The target is an ASCH domain-containing protein from Methanobrevibacter: MISLGFNNEFVNPVKEGVKTSTIRKHFNGKIGDKIAAYNADLFLPSFTNRSKSFGYIKITQILYIRFDEIDKEVARTEGYLHEDILKEDLYAIYDDELKDSTLLYYIQFEFIPLEQEDDTDESAE

The starting antibody Fv, with its heavy (HC) and light (LC) chains each numbered sequentially: VH: EVQLVESGGGLVQPGRSLRLSCAASGFTIKSYSMNWVRQAPGKGLEWVSGIWRYNGKGSYADSVQGRFTISRDNGKNSLYLQMNSLRAEDTALYFCAKIPIERVSQVGMDVWGQGTMVTVSS VL: QSELTQPRSVSGSPGQSVTISCTGSSSVIGYVNFVHWYQQHPGKAPKLLISGNDNRPSGVPDRFSGSKSGNTASLTISGLQAEDEADYYCQSGDDVSGTKVFGTGTDVTVL

All structures and binding effects here are computed predictions, so experiments might show something different.

## Candidate 1: HC Y54E

HC Y54, in CDR-H2, rests against target F67, D84, K87 and Y91, hydrogen-bonding to D84 and, through its backbone, to E88. Glutamate here is predicted to destabilize the complex relative to the start. No reliable pose emerges, but it likely gives up aromatic packing while bringing negative charge to an acidic patch.

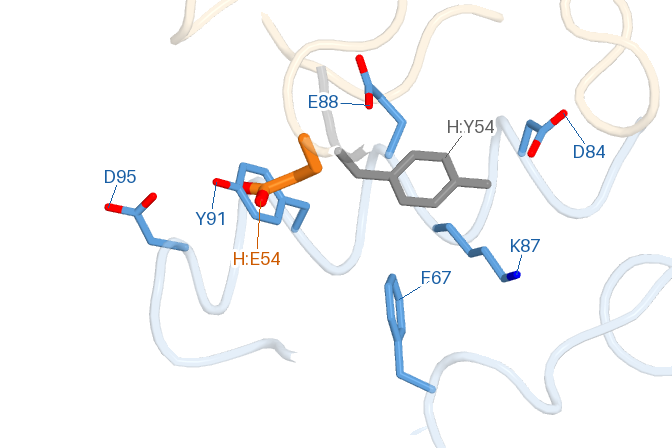
HC Y54E overlaid on the earlier pose, with the old side chain gray, the new one orange, and target residues including D84, E88 and Y91 blue. The close-ups each come from a single predicted structure, whose polar contacts are dashed; the discussion ignores those that don't recur across predictions.

## Candidate 2: HC S105V

In CDR-H3, HC S105 hydrogen-bonds to target D89 through both backbone and side chain. The prediction for valine is a less stable complex. Its contacts are uncertain, though a branched, nonpolar group probably suits the neighboring carboxylate less well than a hydroxyl.

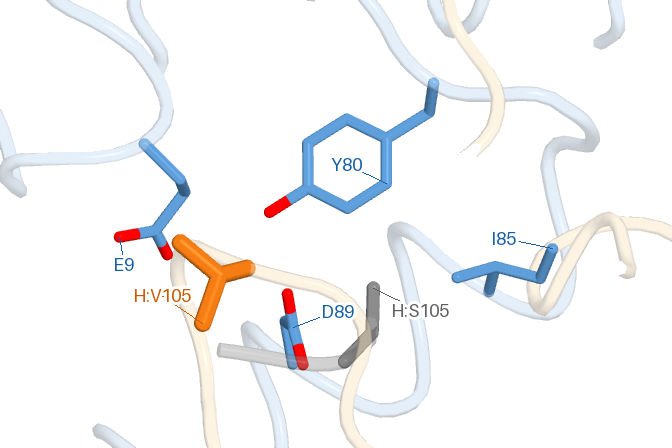
HC S105V overlaid on the earlier pose, near target Y80, I85 and D89.

## Candidate 3: HC R53G

HC R53, in CDR-H2, lies against target E88 and Y91 and makes a backbone hydrogen bond to E88. Replacing it with glycine is predicted to destabilize the complex. The binder cannot be placed with confidence; losing the whole side chain may leave the loop too flexible.

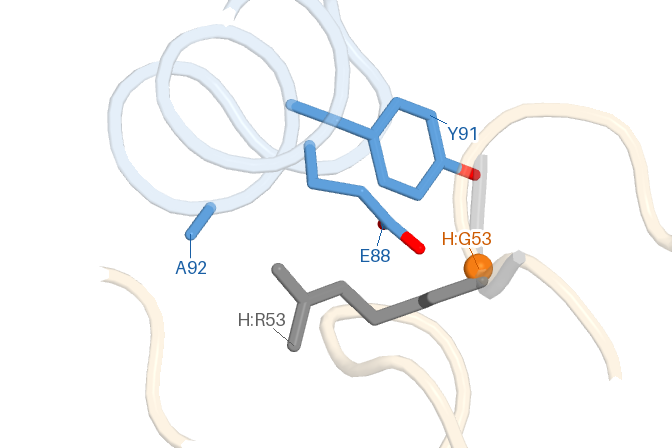
HC R53G beside target E88, Y91 and A92.

## Candidate 4: HC R103N

HC R103, in CDR-H3, touches target N7 and hydrogen-bonds to it. With asparagine, predicted stability falls. The new arrangement is unclear, but this shorter, neutral side chain may fail to reach the target.

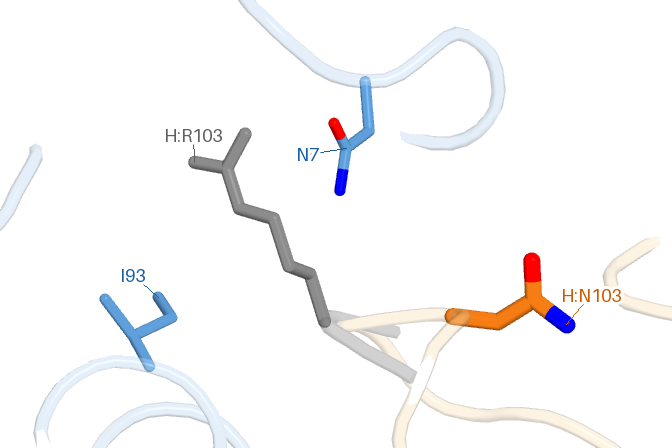
HC R103N with target N7 and I93.

## Candidate 5: HC W52N and LC V32D

HC W52 (CDR-H2) covers target D84, I85 and E88, while LC V32 (CDR-L1) meets target G79 and L81. Together the replacements are predicted to destabilize the complex, and no dependable pose results. Both trade a hydrophobic group for a polar one, so either could be responsible.

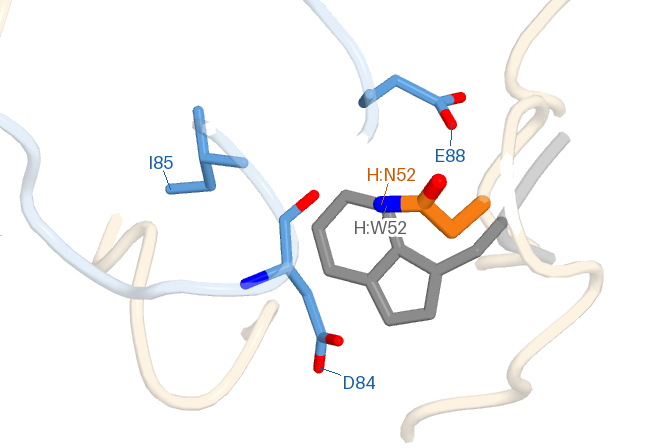
HC W52N overlaid on the earlier pose, near target D84, I85 and E88.

## Candidate 6: HC Y54F and HC Q106S

This pair removes the HC Y54 hydroxyl, which bonds to target D84, and shortens HC Q106, a CDR-H3 residue with no consistent target contact. The complex is predicted to lose stability, and its geometry is uncertain. The missing hydroxyl is a plausible cause, although HC Q106S may contribute.

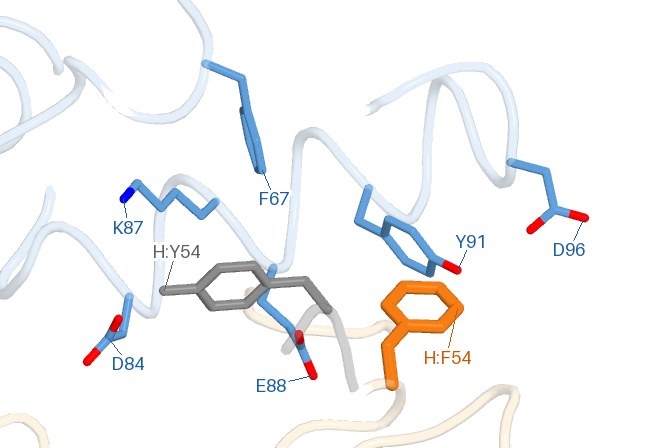
HC Y54F overlaid on the earlier pose, near target F67, D84 and Y91.

## Candidate 7: HC R53F

Phenylalanine takes the place of the arginine lying along target E88 and Y91. This replacement is predicted to destabilize the complex. Without a trustworthy pose, one can only infer that a rigid, nonpolar ring fits poorly beside target E88.

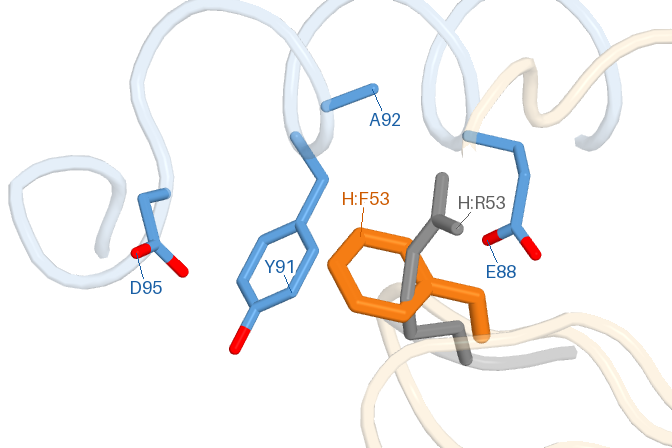
HC R53F overlaid on the earlier pose, near target E88, Y91 and A92.

## Candidate 8: HC S33T and HC S105K

HC S33, in CDR-H1, hydrogen-bonds to target E88, as HC S105 does to target D89. Changing both is predicted to destabilize the complex, so the start remains the running best. The new contacts are unresolved. Extra bulk may crowd either site, even though lysine's charge complements target D89.

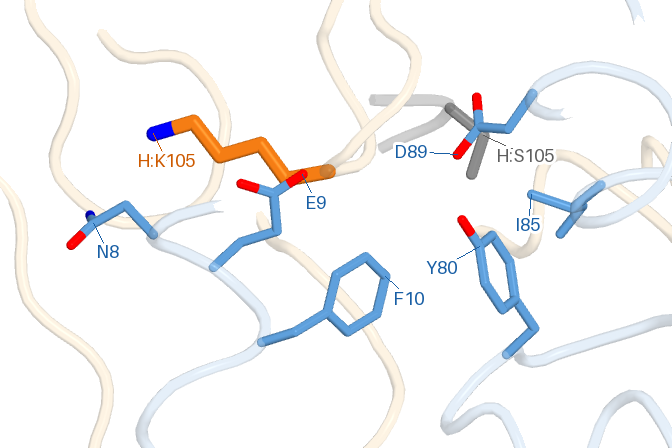
HC S105K overlaid on the earlier pose, near target E9, Y80 and D89.

## Candidate 9: HC R53S

Serine replaces the long HC R53 side chain that contacts target E88 and Y91. It is predicted to stabilize the complex, and this candidate becomes the running best. HC S53 keeps the backbone hydrogen bond to target E88 and adds one from its hydroxyl; elsewhere, the LC V96 backbone gains a bond to target K72. A small hydrogen-bond donor may suit this spot in a way that glycine and phenylalanine cannot.

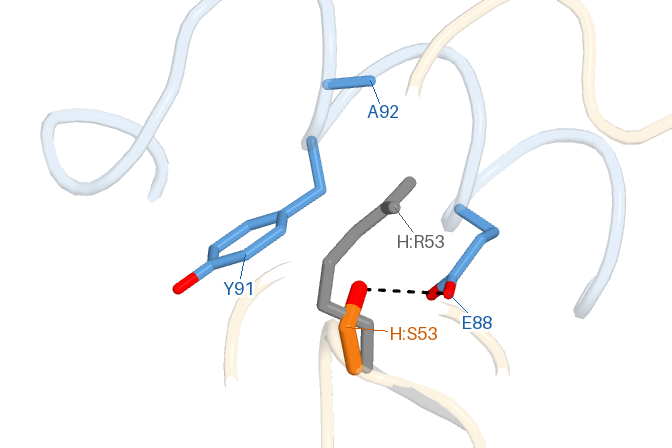
HC R53S beside target E88, Y91 and A92.

## Candidate 10: HC Y54W

With HC R53S carried forward, HC Y54 nestles among target F67, D84, K87, E88 and Y91, still bonded to D84 and E88. Tryptophan is predicted to destabilize the complex greatly. No clear pose is found; the larger ring system probably fits badly, and it lacks tyrosine's hydroxyl.

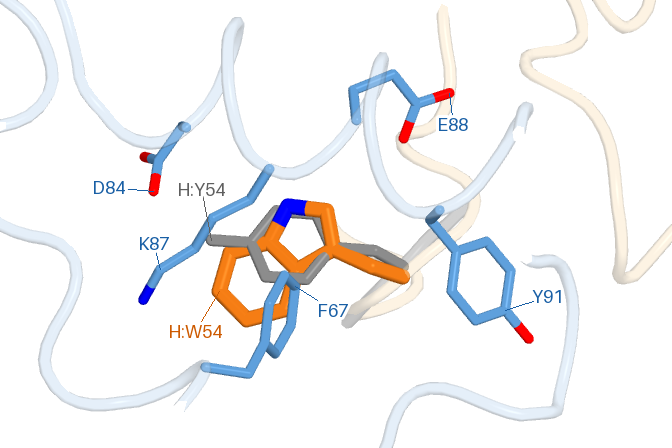
HC Y54W among target F67, D84, K87, E88 and Y91.

## Candidate 11: HC V104M and LC G93F

HC V104 (CDR-H3) touches target E88 and bonds through its backbone to target D89, while LC G93 (CDR-L3) only grazes target L81. The pair is predicted to stabilize the complex greatly, and both replacements join the running best.

HC M104 keeps valine's contacts, whereas LC F93 spreads over target L81, H82 and I85. HC I101 now meets target E88 and Y91, and the HC R103 backbone bonds to target D89. In exchange, HC S53 and HC S105 lose their side-chain bonds to target E88 and D89, respectively, and HC S105 leaves target Y80. The new ring plausibly fills a largely hydrophobic gap, but neither replacement is tested alone, so the credit cannot be divided.

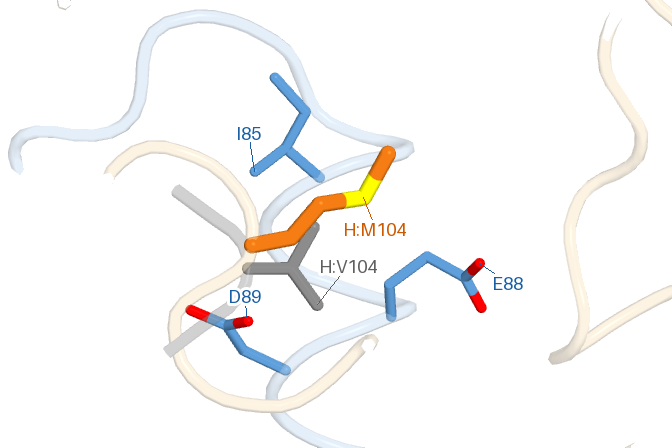
HC V104M beside target I85, E88 and D89.

## Candidate 12: LC V32L

In the running best, LC V32 sits against target Y80 and L81. Predicted stability rises with leucine, which is carried forward. LC L32 contacts target G79 and L81, and LC D95 gains a salt bridge to target K72. The longer hydrophobic side chain may seat the light chain better on this target loop.

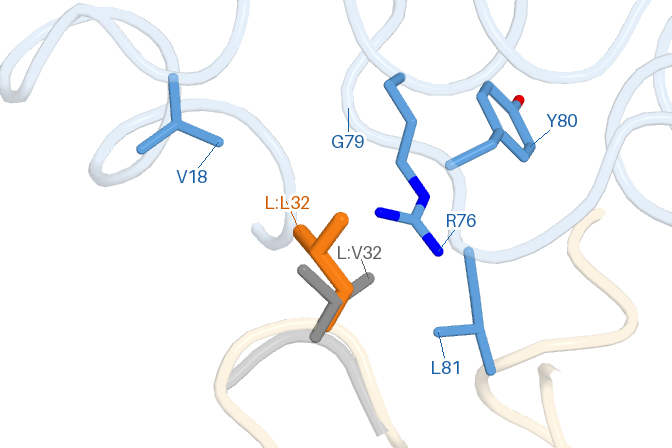
LC V32L near target G79, Y80 and L81.

## Candidate 13: HC Y54R

Arginine replaces the tyrosine that bonds to target D84 and E88 and also touches F67, K87 and Y91. A large destabilization is predicted. HC R54 contacts only target Y91 and D96, and a new salt bridge from HC K57 to target D84 apparently cannot offset the lost packing and hydrogen bonds.

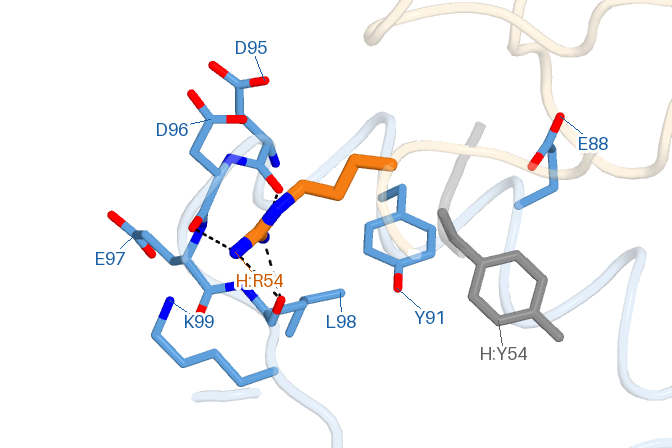
HC Y54R near target E88, Y91 and D96.

## Candidate 14: HC Y54T

The same tyrosine, spanning target F67 and the helix from D84 to Y91, becomes threonine. This is predicted to destabilize the complex greatly. HC T54 retains target K87, E88 and Y91 and bonds to E88 through backbone and side chain, but loses F67 and D84. HC K57 pairs with target D84, while the salt bridge from LC D95 to target K72 disappears. Threonine is probably too short to fill the site.

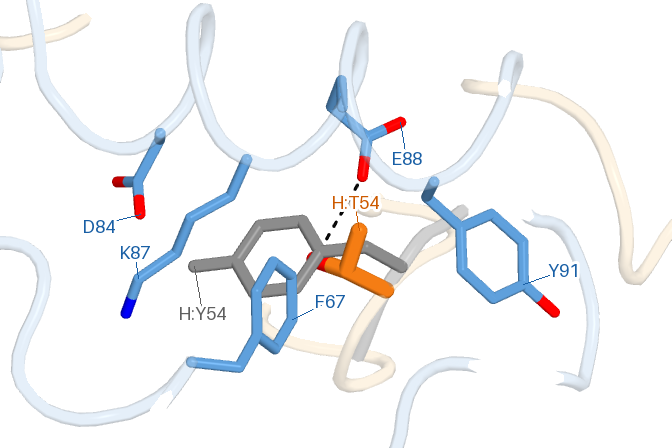
HC Y54T among target F67, D84, K87, E88 and Y91.

## What the predictions favor

The best overall is candidate 12, combining HC R53S, HC V104M, LC V32L and LC G93F. Its complex is predicted to be far more stable than the starting one, with a confidently modelled interface.

Its sequence is: VH: EVQLVESGGGLVQPGRSLRLSCAASGFTIKSYSMNWVRQAPGKGLEWVSGIWSYNGKGSYADSVQGRFTISRDNGKNSLYLQMNSLRAEDTALYFCAKIPIERMSQVGMDVWGQGTMVTVSS VL: QSELTQPRSVSGSPGQSVTISCTGSSSVIGYLNFVHWYQQHPGKAPKLLISGNDNRPSGVPDRFSGSKSGNTASLTISGLQAEDEADYYCQSFDDVSGTKVFGTGTDVTVL

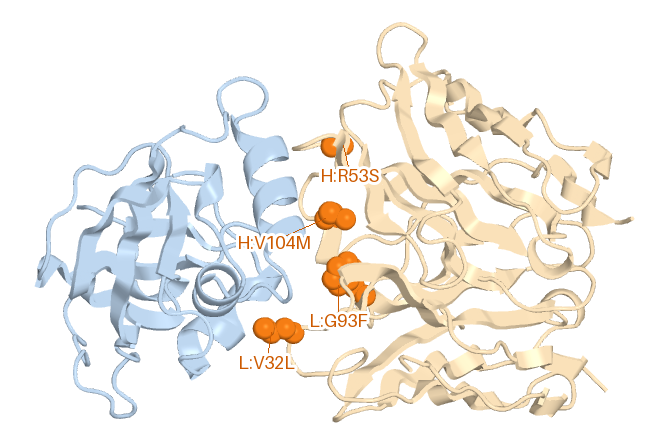
The final complex, with the target pale blue, the binder pale orange and side chains that differ from the start as orange spheres.

Along the target helix bearing D84, E88 and Y91, the predictions favor aromatic packing from HC W52 and especially HC Y54, with a small polar serine between them. CDR-H3 adds hydrophobic contact through HC I101 and M104, backbone bonds to target D89, and the long, positive HC R103, which forms salt bridges with target E9 and D41 in the final model.

Around target L81, they favor substantial hydrophobic side chains: LC L32 and LC F93, the latter assessed only alongside HC M104. On the flanks, acidic LC D95 pairs with target K72, and aromatic LC Y31 covers target P13, E16 and V18.

They disfavor every tested substitute for HC Y54, glycine or phenylalanine at HC 53, asparagine at HC 103 and valine at HC 105. Making HC W52 and LC V32 polar, or enlarging HC S33 and S105, also looks unfavorable, though each is seen only as a pair.